# Ranking minibinder variants against a DUF1488 family protein

The target is a DUF1488 family protein from Pseudomonadota.

Target sequence: MNHTQNNNNDFRSHNVTVGKYLISPLVRPADDGHYACSVSIRSGTGSATTDRVVRLTQLFRDRIAATEHAVSEGLAWVGGAVSAPRARA

Starting minibinder sequence: PPEEKEERMYNLITEILILVAKMQLGGKMTKKRFQEILAKIRKAIRAGSIKGLEKLLKEVEADYKAAQ

Predicted complex (target, then binder):
């Protein structure tokens, strides 16, 4: 988390670490002032690391909304990878 | 200014989501509560509401402390 003006190099200041997982939102401009987003989910330690990038199809007009969507989808992916995908009713 | 508000909102959202993630790993976060927190974040974003995010952060901090 940087207090310095972040419009340049601090894109990754929104990364979230969950145990061995690093969730990195990837937000980029798309057409007509919208934002596209992907989320990078890295896992592992030492020499055994994996990286999964999930491209998300929803476009956002608000960069904050795109970032939150990417992080929350990464968290949902991690929750599903650790536990059963179905909740009991 | 809009840039300061945006940065404040990013910081609040990040703090909330870090606490959620810690509780998920500890087995202290239900899927229902997770979705409730996400819905509140998204509502605050749509409203541009820093106060909404601040209130939510305090709620999630209390959840986290109770889970310790």

However plausible, all structures and binding effects here are computed predictions, not measurements.

## Mutant 1

How should E6Y+Y10L+I13Y+I45L rank against the starting binder, the first incumbent?

Far below it in predicted binding. In the incumbent, E6 forms a salt bridge with target R63, Y10 hydrogen-bonds to the same arginine, and I13 and I45 both rest against target E68. The mutant has no reliable modelled pose, and no single edit can be blamed.

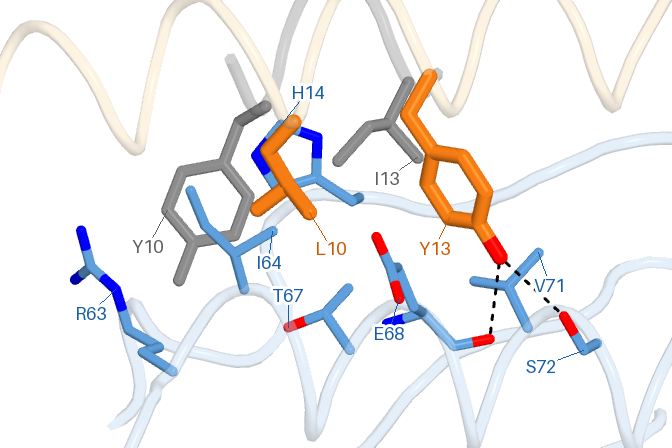
Y10L and I13Y near target H14, R63, I64 and E68, with old side chains gray, new ones orange and target residues blue. Dashes in these pictures mark polar contacts in a single prediction; the text follows the consensus of the predictions, so the two can differ.

## Mutant 2

Does E6W make the binder hold the target better?

No, predicted binding is far worse. Binder E6, on helix 1, pairs with target R63 and leans on target I64. Tryptophan removes the charge and adds bulk, either of which could hurt, though its placement is too uncertain to tell.

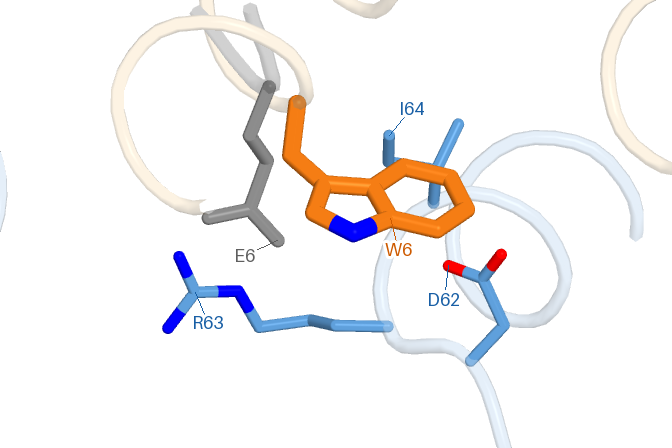
E6W laid onto the incumbent's pose, beside target D62, R63 and I64.

## Mutant 3

What is the predicted binding consequence of L17K+F34Y?

Decline. Binder L17 normally meets target V71 and L75, while binder F34 covers target L75 and A76. No dependable pose emerges, but both edits bring polar groups to a hydrophobic patch, a plausible source of the loss.

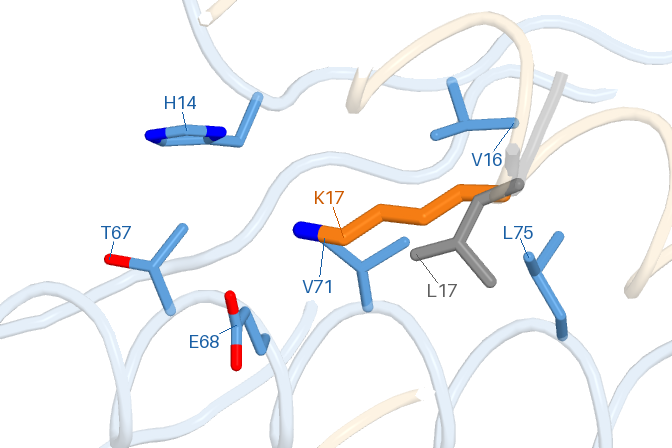
L17K among target V16, E68, V71 and L75.

## Mutant 4

Is M9I+A21Y a weaker or stronger partner for the target?

Much weaker, the prediction suggests. On the incumbent's first helix, M9 touches target I64 and A21 faces the target strand at V18. A tyrosine ring may not fit where a methyl group sat, but the new contacts are unresolved and M9I could contribute.

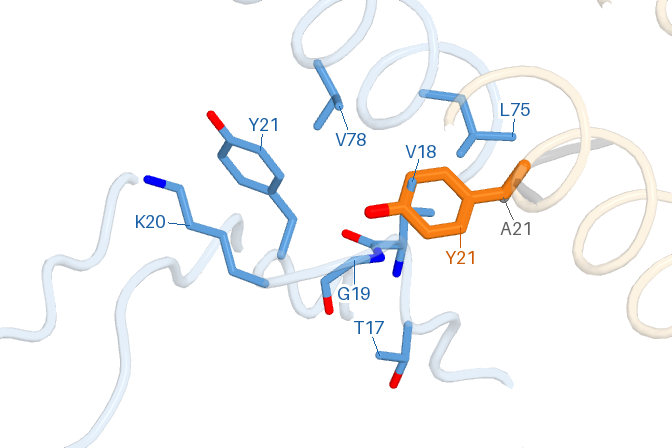
A21Y overlaid on the incumbent's pose, near target T17, V18 and L75.

## Mutant 5

Could you say whether E6A is a favourable change for binding?

It is predicted to be unfavourable. The complex cannot be modelled with confidence, but alanine cannot form the salt bridge to target R63. Since a small replacement also loses ground, bulk alone seems not to explain E6W: the glutamate itself probably matters.

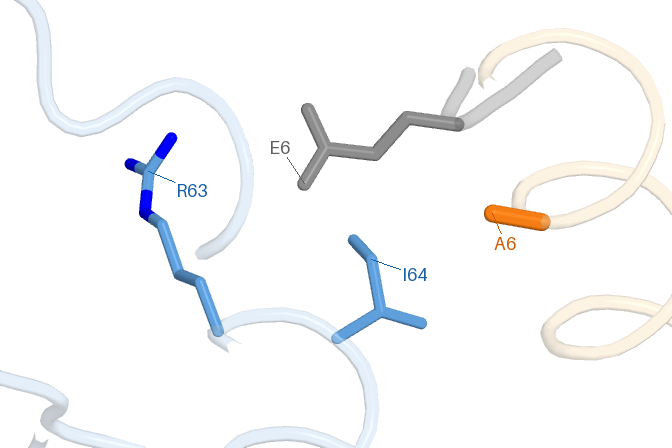
E6A beside target R63 and I64.

## Mutant 6

What is L25K+K31T+L38V+I45T likely to do to binding?

Diminish it greatly, by prediction. Beforehand, binder L25 contacts target V18 and G19, binder L38 meets target S72, and binder I45 covers target I64, A65 and E68. Binder K31 has no lasting partner. Changing three hydrophobic contact residues together may loosen the interface, although no trustworthy pose confirms this.

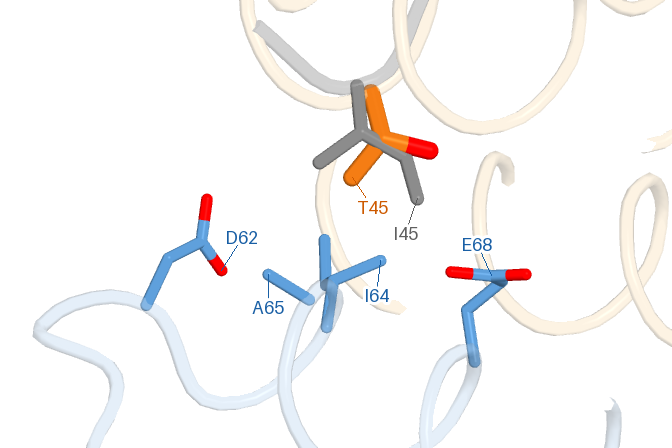
I45T laid onto the incumbent's pose, near target I64, A65 and E68.

## Mutant 7

Where should F34L rank relative to the incumbent?

Below it in computed binding, so the starting design still stands. The binder's F34 ring, on helix 2, lies against target L75 and A76. Leucine's contacts are uncertain, but as it is also hydrophobic, the ring's size or flat shape probably counts.

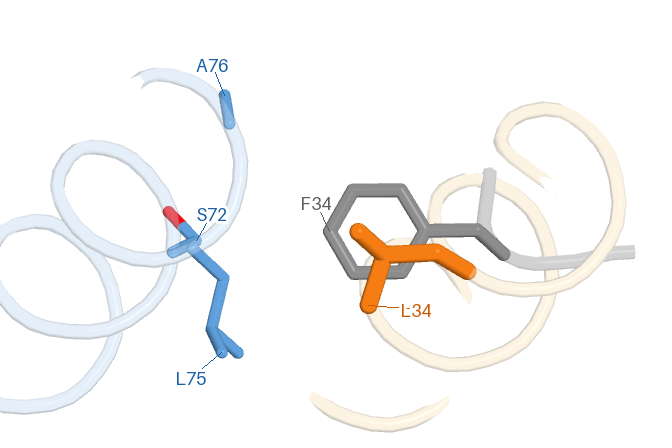
F34L beside target S72, L75 and A76.

## Mutant 8

Does Y10L improve binding to the target?

Yes, predicted binding rises sharply, and this mutant becomes the incumbent. Binder L10 keeps tyrosine's contacts with target H14, I64 and T67 but gives up those with target R63, including the hydrogen bond. A compact nonpolar side chain apparently fits this site better. Mutant 1 contains the same edit, which shows how companion edits can mask a benefit.

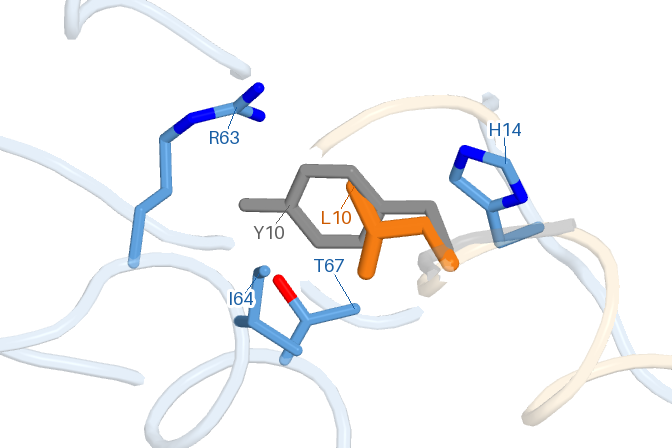
Y10L among target H14, R63, I64 and T67.

## Mutant 9

Which word describes the expected effect of N11L+T14I+A21R+F34Q on binding?

Decline, and a steep one. In the incumbent, N11 grazes target H14, T14 hydrogen-bonds to it, and A21 and F34 meet target V18 and L75, respectively. The mutant's pose is unresolved. A long, charged arginine and a polar glutamine seem poor matches for those hydrophobic partners.

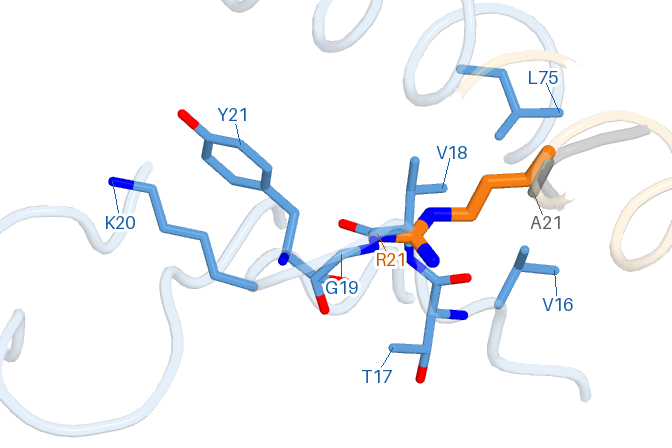
A21R overlaid on the incumbent's pose, near target V16, V18 and L75.

## Mutant 10

Does E6I+L17V make a weaker or stronger partner?

A far weaker one, as modelled. Binder I6 still touches target I64 but loses the salt bridge to target R63. Binder V17 keeps target V71 and L75 and adds target V16, while binder I13 loses contact with target E68. The missing charge is a likely contributor, though the edits are not separated.

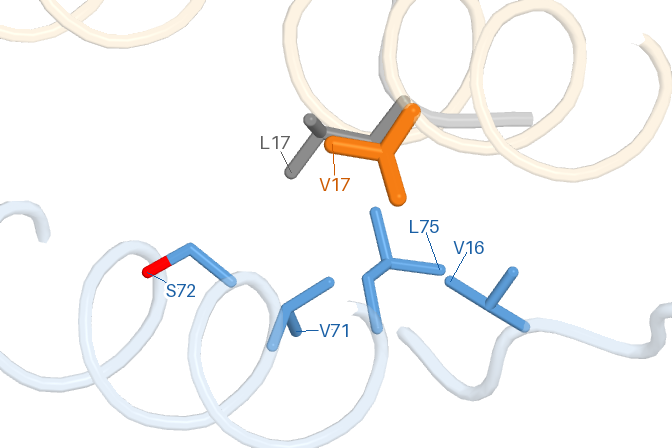
L17V among target V16, V71 and L75.

## Mutant 11

Would T14I be a favourable change?

It is predicted to be neutral, and is not kept. Binder T14 touches and hydrogen-bonds to target H14. Isoleucine loses that bond but extends the packing to target V16 and V71, so gain and loss may cancel.

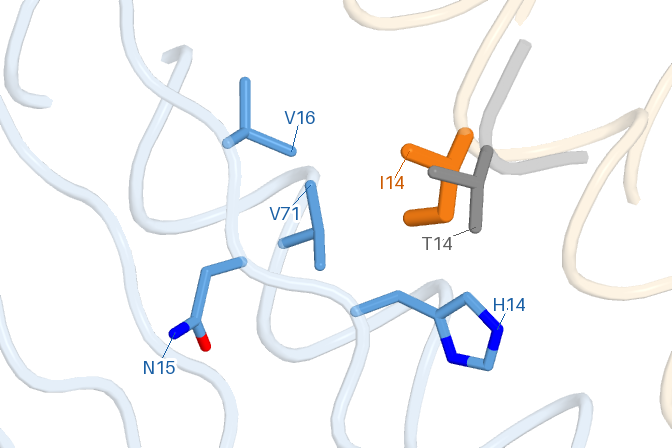
T14I beside target H14, V16 and V71.

## Mutant 12

How is E6Y likely to affect binding?

It is expected to diminish it severely. Binder Y6 stays against target I64, but the salt bridge to target R63 disappears. A hydrogen bond gained between binder R42 and target S72 apparently cannot compensate. This single edit again points to the value of the charge pair.

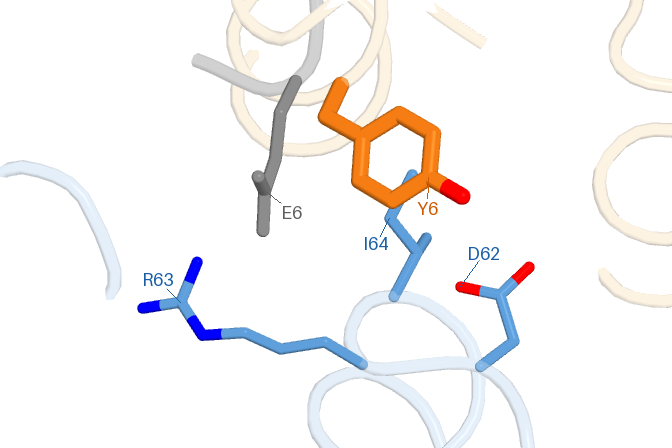
E6Y near target D62, R63 and I64.

## Mutant 13

How does Q24I+L25E rank against the incumbent?

Above it in predicted binding, so both edits join Y10L. Binder Q24 only brushes target L75, whereas I24 settles against target V18 and L75. Binder E25 keeps leucine's contact with target G19 and adds a hydrogen bond to its backbone. The extra hydrophobic packing, the new bond or both could be responsible.

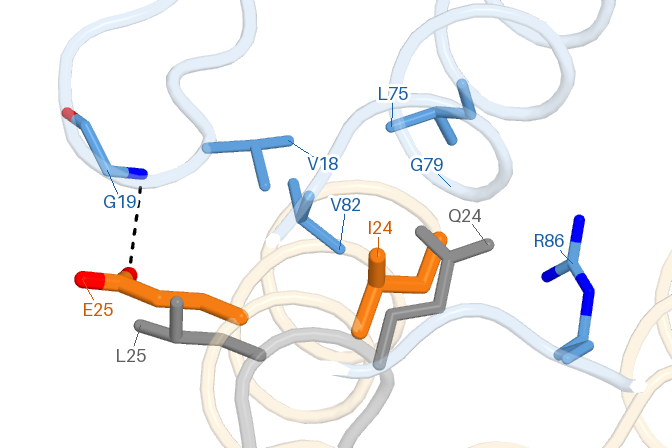
Q24I and L25E near target V18, G19 and L75.

## Mutant 14

Does E3P+I18Q+E25L+G26L help the binder grip the target?

Yes, computed binding goes up, and all four edits carry forward. Binder Q18 trades isoleucine's contact with target V16 for a hydrogen bond to the backbone of target T17, a chemically apt partner for an amide. Restored binder L25 drops glutamate's hydrogen bond and lies against target V18 and G19, while binder R42 gains a hydrogen bond to target S72. Binder P3 and L26 have no persistent target contacts. The credit cannot be assigned to one edit.

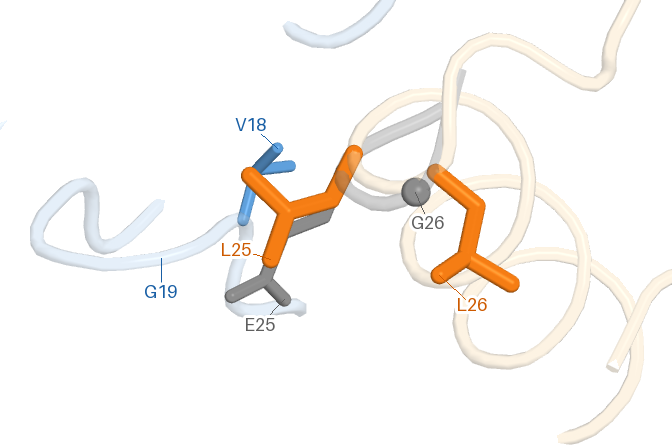
E25L and G26L with target V18 and G19.

## Mutant 15

What effect is N11S predicted to have on binding?

None, or close to it, and the incumbent stays. Asparagine and serine at binder position 11 both merely skim target H14, so exchanging these small polar residues probably changes little at the interface.

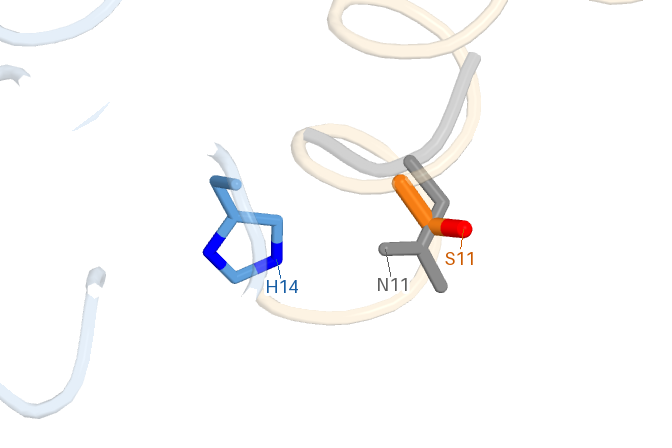
N11S beside target H14.

## Mutant 16

Is T14I+L25E a weaker or stronger partner than the incumbent?

Apparently neither in the prediction, so neither edit is kept. Binder I14 adds target V16 to threonine's contact with target H14. Binder E25 exchanges packing against target V18 for a hydrogen bond to the backbone of target G19, and binder R42 loses its bond to target S72. With T14I neutral earlier, leucine and glutamate seem roughly interchangeable at position 25.

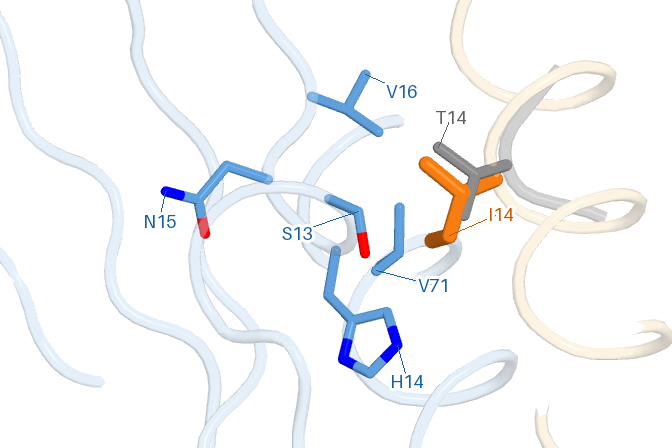
T14I near target H14, N15 and V16.

## Mutant 17

Could L10T+Q18M+A21L+I24V be called favourable for binding?

No, it is predicted to be highly unfavourable, and its bound arrangement is uncertain. Threonine offers less hydrophobic surface to target H14, I64 and T67, and methionine cannot reproduce glutamine's bond to target T17. Leucine may crowd the target strand that binder A21 only grazes, while valine may fall short of target L75. Any of these could contribute.

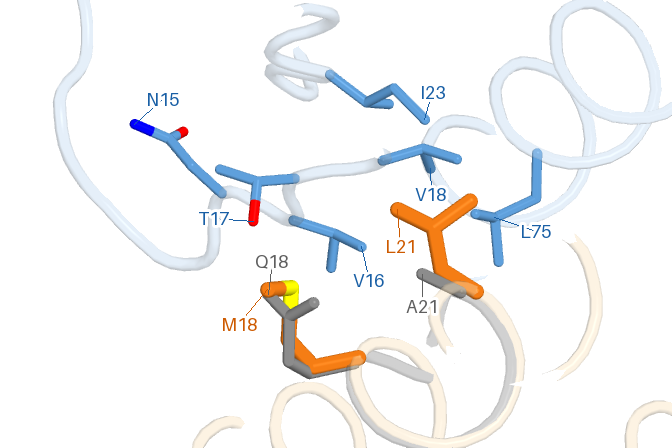
A21L and Q18M laid onto the incumbent's pose, near target V16, T17, V18 and L75.

## Mutant 18

What will M9L+I24V+R42H+I45R probably do to binding?

Diminish it, according to the prediction. Binder L9 preserves the contact with target I64, but V24 leaves target L75 and only brushes other residues. Binder H42 hydrogen-bonds to target E68, giving up arginine's salt bridge there and its bond to target S72. Binder R45 forms a salt bridge with target D62 but no longer covers target E68. The new polar contacts, including one from binder T14 to target H14, seem not to repay these losses.

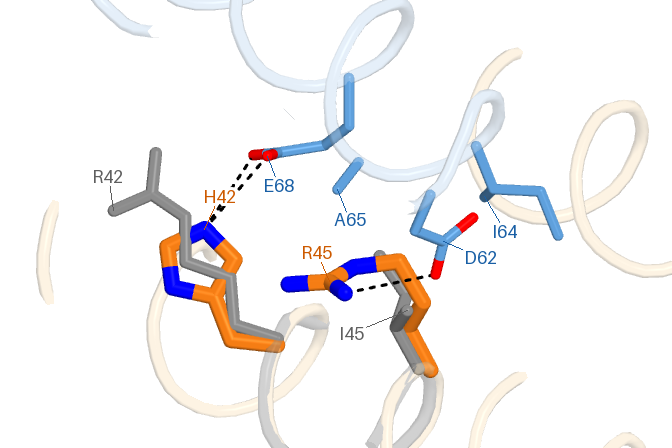
I45R and R42H near target D62, I64, A65 and E68, with the old binder laid onto the new pose.

## Mutant 19

Where does E7P+A21V+L25M+R42P stand against the incumbent?

Far below it in predicted binding, with no credible pose. Binder E7 hardly reaches target H14, whereas binder R42 engages target E68 and S72. Both sit in helices, which proline tends to disrupt. The other two edits alter side chains facing target V18, so the prolines are suspects only.

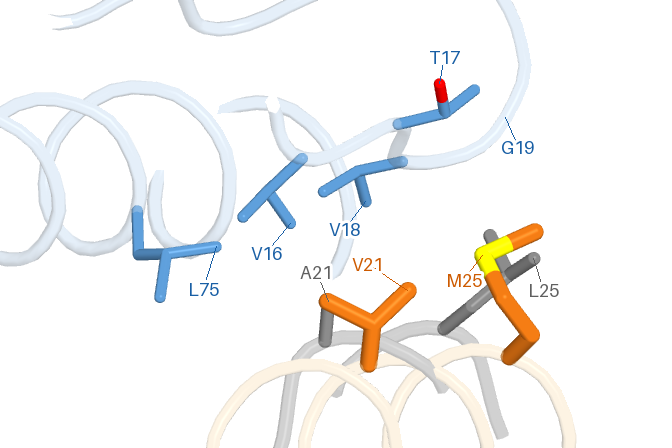
A21V and L25M near target V16, V18, G19 and L75.

## What this target wants from a binder

The best design is mutant 14, which differs from the start by E3P+Y10L+I18Q+Q24I+G26L. It is predicted to bind far better than the start, through a confidently modelled interface.

Its sequence: PPPEKEERMLNLITEILQLVAKMILLGKMTKKRFQEILAKIRKAIRAGSIKGLEKLLKEVEADYKAAQ

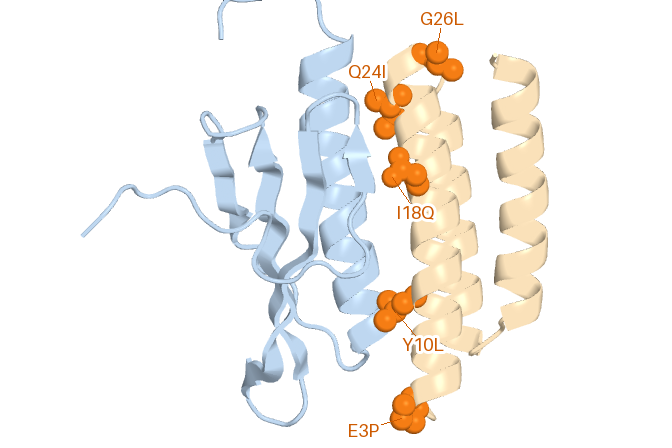
The whole final complex, with the target pale blue, the binder pale orange and side chains that differ from the start as orange spheres.

On binder helix 1, the predictions most clearly favour glutamate at 6, paired with target R63, and leucine over tyrosine at 10, against target H14, I64 and T67. Hydrophobic binder residues M9, I13, L17 and I24 follow the target helix from I64 to L75. Binder Q18 offers a hydrogen bond to the target strand, though neither it nor I24 is tested alone. Positions 11, 14 and 25 appear to tolerate some variation.

On helix 2, the predictions favour phenylalanine at 34, against target S72, L75 and A76. The best design also keeps aliphatic side chains at 38, 41 and 45, and arginine at 42 to engage target E68 and S72.

The predictions argue against replacing binder E6 or shrinking F34. On the weaker evidence of combined edits, they also discourage enlarging A21, putting polar groups at 17 or 34, and placing proline at 7 or 42.